# Nanobody mutations against a Nitrospinota cyclic nucleotide-binding domain-containing protein

The target was a cyclic nucleotide-binding domain-containing protein from Nitrospinota.

Target sequence: MSNAGPLCIGASVGSPFNMGISFMTPDEVLWLKPLLKQTRVFSVLTDSELEDFLNEMGIYDFKAGEVIIKQGEEADLFFVVYKGEVKVTVKRMFFKTVEMSHLKPGEIFGEMALLTYHNRTATLCAVKDTTCFVLFKSSFQYLVEKNPLFKNHVKAVVREREEELKKI

Starting nanobody, numbered sequentially along the chain: QVQLVESGGGLVQPGGSLRLSCAASGSDSTAKRMGWYRQAPGEQRESVASMTSSGSTNYADSVKGRFTISRDNAKNTVALQMNSLKPEDTAVYYCHAEYSSFGIYRNYWGQGTQVTVSS

Predicted structure:
């Protein structure tokens, strides 16, 4: 019922820049790999194929209260919460309902960002200091093009998601 | 926490039938999509059949006409009637449920149930 703190404040900080190449530790890889396999998109990949995607992911830190993704902005990132907690809110109209959900370590958001061109449908902000693993849409698309069987799977998922959006 | 429980796998002769069942517990929401994937040793996991909460179905070409998916939205259950089974249908079958809210997708998988088609 109650918020974990005040409403999220500040400009979006979810844009990727100044990203250094970051190597995941073996423990981080062991933690993340099965979680990615849980997603519909990555569920069909072998472990070897999935490692290519893991090598493209970066690590991002957010302080409590920082906006990670702002509703209405272009969607181009996929996130897995590693540490911390993220609050999800939606504004439907200027004076209308704000809905709340929380993402905890191991939870994932932004799968649609990898698959379709769309704007963010929700605002996400850190309710405490938070670390995420992030995959860029451009990196995902590059790797999809190199794997014909996976590309066929991705095309099928995209078609189904677009059909779902038309019925809404 | 959503949990998926599968049942109905086993050993069957070619031409036989099996019915797989799966129930999702731990959420008051109706899953947006439920379905079945399968994986044979050394192969990629592949989609077999799925159904949306609105009743739209998809089937792999290799199973059309032989398999029928059904679901009960109120109970969050899905079933797969598999008829005219062939040796190439041998695989571990996984129940899958996808929940969606405000562009956030959550996916849940069962532990898998073995289907073996062998004379």

All structures and binding effects were computed rather than measured, and are at best reasonable guesses.

## 1. R33K

R33K was predicted to be detrimental to binding relative to the starting design. In the binder's CDR1, Arg33 had formed salt bridges with Glu160 and Glu164 on a target helix. Lysine kept the charge but lacked arginine's reach and forked hydrogen-bonding group, which may explain why the complex could not be modelled reliably.

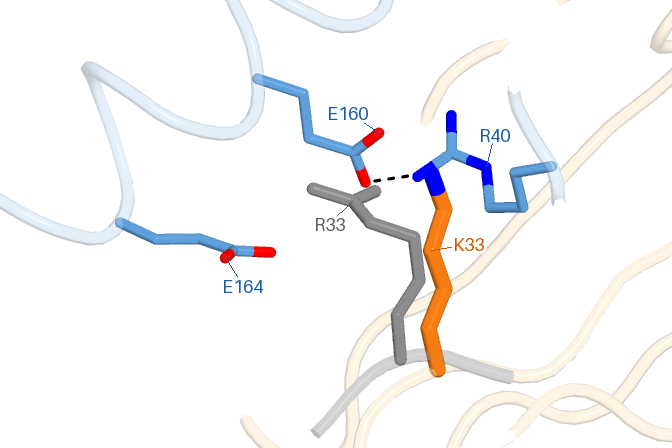
R33K near target Arg40, Glu160 and Glu164, with the old side chain gray, the new one orange and target residues blue. Each close-up shows one of several predicted models, with close polar atoms joined by dashes; the discussion ignores those that don't recur across predictions.

## 2. D28I and F102Y

For the D28I/F102Y candidate, predicted affinity held steady. Neither residue at CDR1 position 28 touched the target consistently. In CDR3, Tyr102 kept phenylalanine's contact with target Val90, reached Met100 and hydrogen-bonded to Arg92. These gains were perhaps offset by the loss of its backbone bond to target Thr121 and of contacts from binder Lys32 and Asn58. Neither mutation was kept.

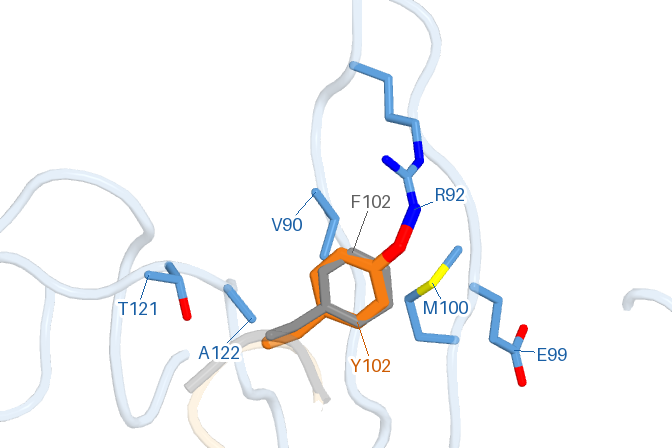
F102Y near target Val90, Arg92, Met100 and Thr121.

## 3. Y105S

With Y105S, modelled binding came out weaker than for the working design. CDR3 Tyr105 had rested against the target's helical Met112 and Arg161. Serine probably offered too little nonpolar surface to replace the ring, and its candidate had no dependable binding mode.

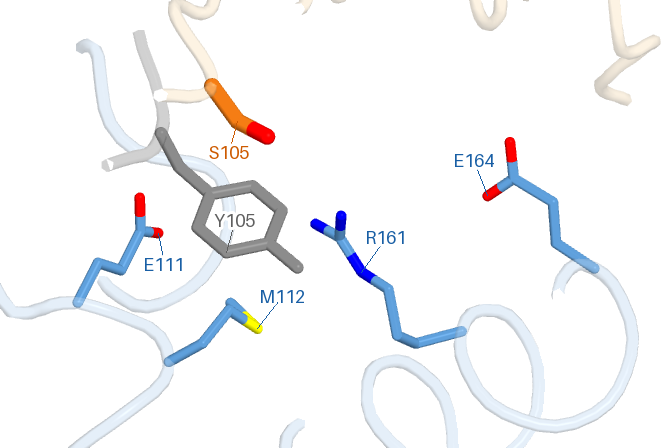
Y105S near target Met112 and Arg161.

## 4. Y105D

Y105D was likely detrimental to binding relative to the working design. Although aspartate could in principle pair with target Arg161, it removed the ring lying against Met112 and brought negative charge near Glu111 and Glu164. The placement of the binder became uncertain.

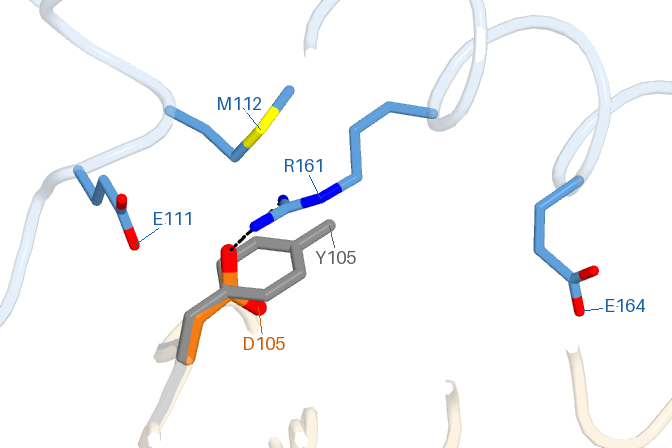
Y105D near target Glu111, Met112, Arg161 and Glu164.

## 5. E98D

For the E98D candidate, predicted affinity declined sharply. CDR3 Glu98 had made salt bridges to both Arg40 and Arg161 of the target. Aspartate, one methylene shorter, presumably could not reach both, and no convincing complex emerged.

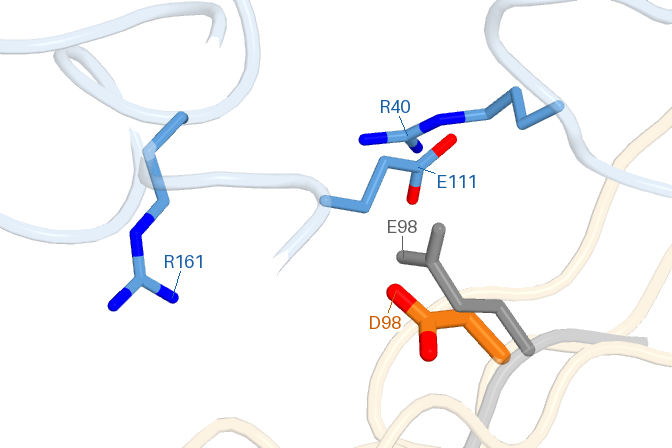
E98D near target Arg40, Glu111 and Arg161.

## 6. N107L

With N107L, computed binding came out much weaker than for the working design. CDR3 Asn107 had lain against Thr39 in a target loop. Leucine placed a bulkier side chain, unable to hydrogen-bond, in polar surroundings, a plausible reason why the binder found no clear position.

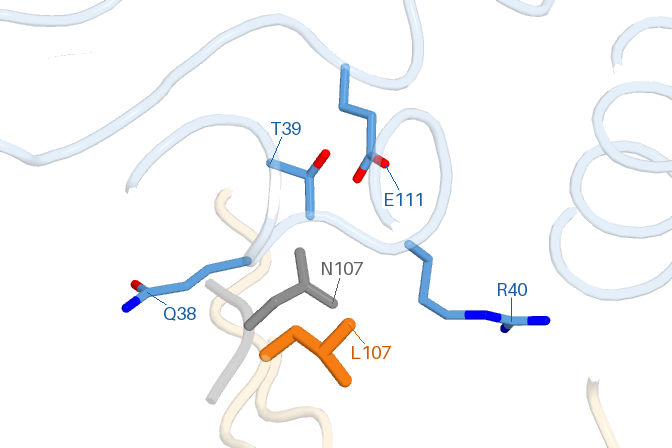
N107L near target Gln38, Thr39, Arg40 and Glu111.

## 7. Y105L

Y105L was expected to be strongly detrimental relative to the working design, and its docking was unreliable. Hydrophobicity alone thus seemed insufficient, with branched leucine perhaps fitting target Met112 and Arg161 less well than the flat tyrosine ring.

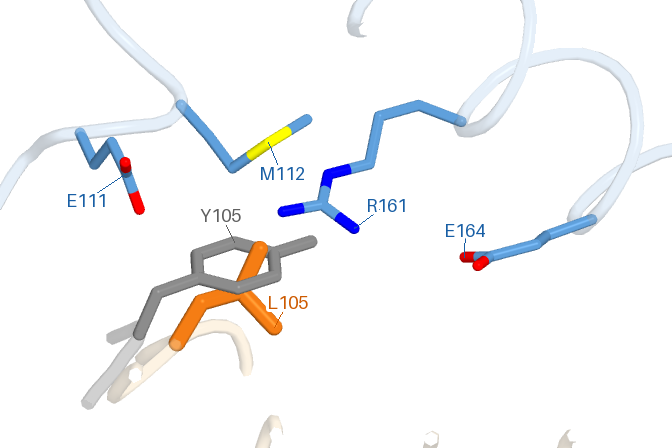
Y105L near target Met112 and Arg161.

## 8. R33N and Y105P

For the R33N/Y105P candidate, predicted affinity was essentially unchanged. Binder Asn33 replaced two salt bridges with a hydrogen bond to target Glu160, while Pro105 kept contact with Arg161 and exchanged Met112 for Glu111. Binder Lys32 and Asn58 lost their contacts, but Ser50 and Thr52 gained hydrogen bonds to target Glu160 and Glu164, respectively, and Tyr37 met target His153. This rearrangement may have compensated for the losses. The pair was not retained.

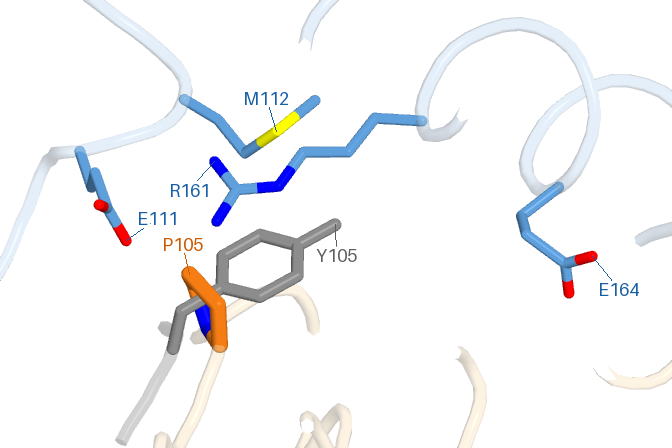
Y105P near target Glu111, Met112 and Arg161.

## 9. K32E

With K32E, modelled binding came out stronger than for the working design. CDR1 Lys32 had leaned on target Glu164, whereas glutamate made no persistent contact. The contacts did not explain the gain from reversing a charge beside an acidic residue. This candidate became the working design.

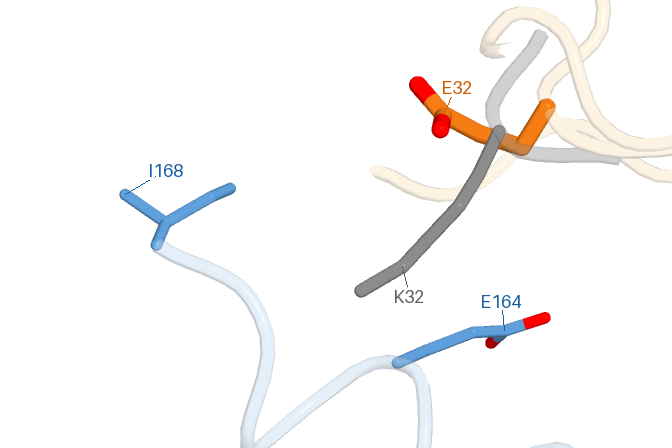
K32E near target Glu164 and Ile168.

## 10. Y105W

Y105W was likely detrimental to binding relative to the new working design. Tryptophan preserved the contact with target Arg161 but lost the one with Met112, suggesting that the larger ring system could not settle as tyrosine had.

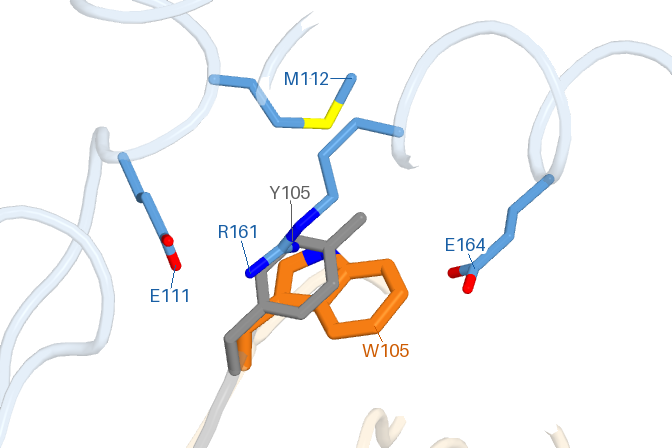
Y105W near target Met112 and Arg161.

## 11. Y105H

For the Y105H candidate, predicted affinity fell steeply, and no trustworthy complex was obtained. Histidine's smaller, more polar ring was probably a poor substitute for tyrosine against target Met112 and the aliphatic part of Arg161.

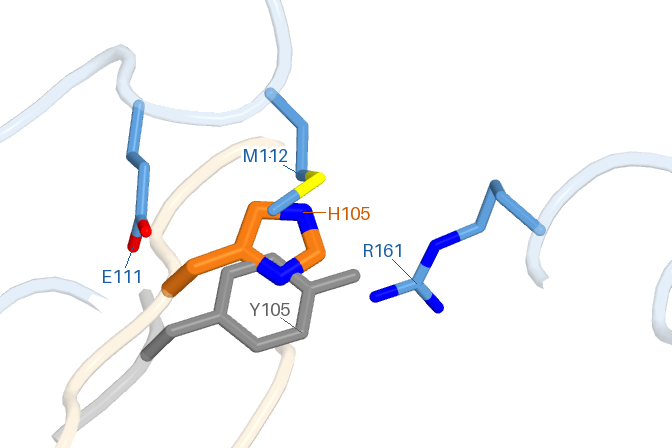
Y105H near target Glu111, Met112 and Arg161.

## 12. R33K

With R33K, now made alongside binder Glu32, computed binding came out far weaker than for the working design. The binder again lacked a well-defined position, suggesting that positive charge alone could not reproduce arginine's pairing with target Glu160 and Glu164.

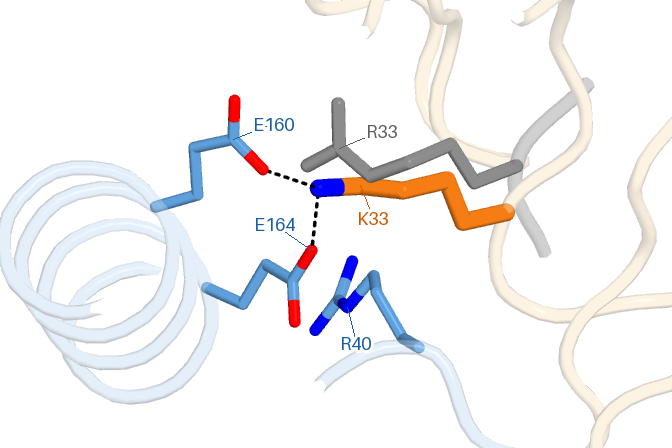
R33K near target Arg40, Glu160 and Glu164.

## 13. Y105E and N107E

Together, Y105E and N107E were predicted to be highly detrimental relative to the working design. Binder Tyr105 had contacted target Met112 and Arg161, and Asn107 had contacted Thr39 and Arg40. Two new carboxylates near target Glu111 may have been repelled, but the arrangement was too uncertain to interpret and their effects could not be separated.

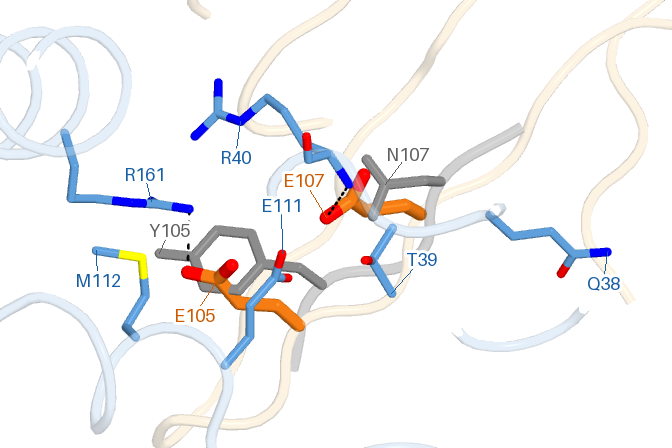
Y105E and N107E near target Thr39, Arg40, Glu111, Met112 and Arg161.

## 14. T52S

For the T52S candidate, predicted affinity improved. CDR2 Thr52 had only grazed target Glu164, whereas serine sat against it. Binder Ser54 also reached target Lys167, the Phe102 backbone regained its hydrogen bond to target Thr121, and framework Gln44 shifted from target Leu149 to Thr46. Removing the methyl group may have let CDR2 approach the helix more closely. T52S joined K32E in the working design.

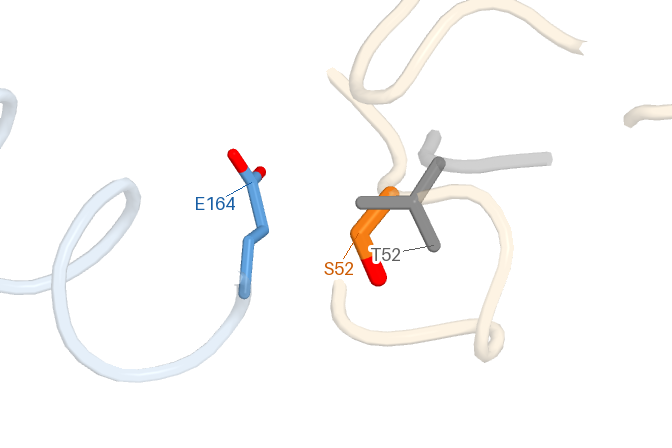
T52S beside target Glu164.

## 15. I104M and Y105R

With I104M and Y105R, modelled binding came out much weaker than for the working design, with no credible bound arrangement. CDR3 Ile104 had nestled against Val88 and Leu103 on the target's strands. Flexible methionine may have fitted there less snugly, while Arg105 replaced tyrosine's ring with a positive charge near target Arg161. Either mutation could have been responsible.

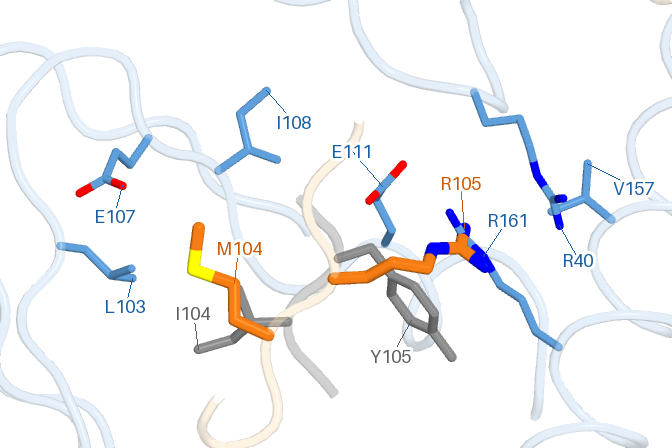
I104M and Y105R, overlaid on the earlier design's pose, near target Leu103, Glu111 and Arg161.

## 16. E32K and N107D

E32K with N107D was likely beneficial for binding relative to the working design. The restored binder Lys32, like Glu32, only brushed target Glu164. Binder Asp107 kept asparagine's contacts with target Thr39 and Arg40 and added a hydrogen bond to the Arg40 backbone, despite lying near the like-charged Glu111. Framework Tyr37 also recovered a hydrogen bond to that arginine. Better engagement of Arg40 was a plausible cause, although the mutations were not tested separately here. Both were kept.

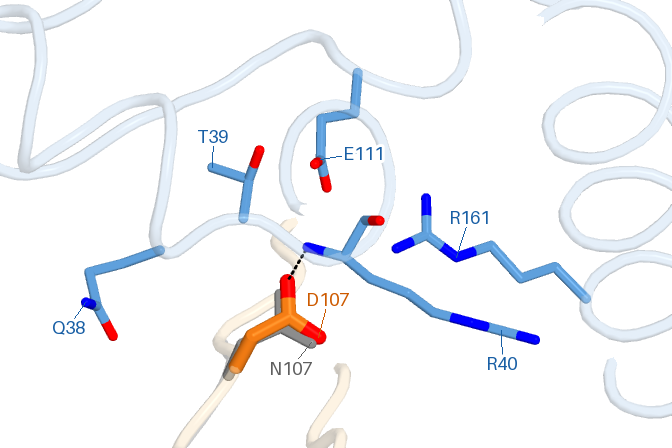
N107D near target Thr39, Arg40 and Glu111.

## Final design and preferences of the target

The last candidate was the best overall, with a confidently modelled interface and predicted binding far stronger than at the start. Because position 32 had reverted, it differed from the starting nanobody only by T52S and N107D.

Final sequence: QVQLVESGGGLVQPGGSLRLSCAASGSDSTAKRMGWYRQAPGEQRESVASMSSSGSTNYADSVKGRFTISRDNAKNTVALQMNSLKPEDTAVYYCHAEYSSFGIYRDYWGQGTQVTVSS

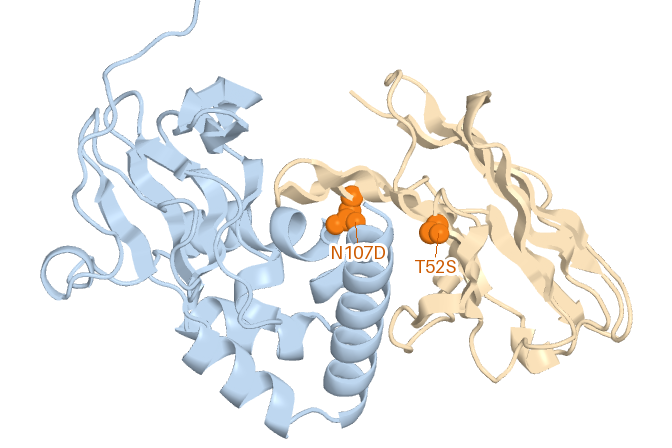
The final complex, with the target pale blue, the binder pale orange and side chains differing from the start as orange spheres.

The predictions favored a binder that surrounded target Arg40 with polar partners: full-length Glu98 bridging it to Arg161, a short, polar Asp107 at its backbone, and Tyr37 and His96 alongside. The target's acidic Glu160 and Glu164 were well served by binder Arg33, Asn58 and a small Ser52.

Nonpolar contacts came from binder Phe102 on target Val90 and Met100, Ile104 on Val88, Leu103 and Phe109, and Tyr105 on Met112 and Arg161. Binder Arg106 paired with target Glu107, framework Gln44 with Glu49, and Trp109 with Gln38 and Ser43, though these positions were never varied.

The predictions argued against lysine at binder position 33, aspartate at 98, leucine at 107 and nearly every tested replacement of Tyr105. Only proline, accompanied by Asn33, was tolerated there. Even conservative substitutions could be costly, suggesting that side-chain length and shape mattered as much as charge.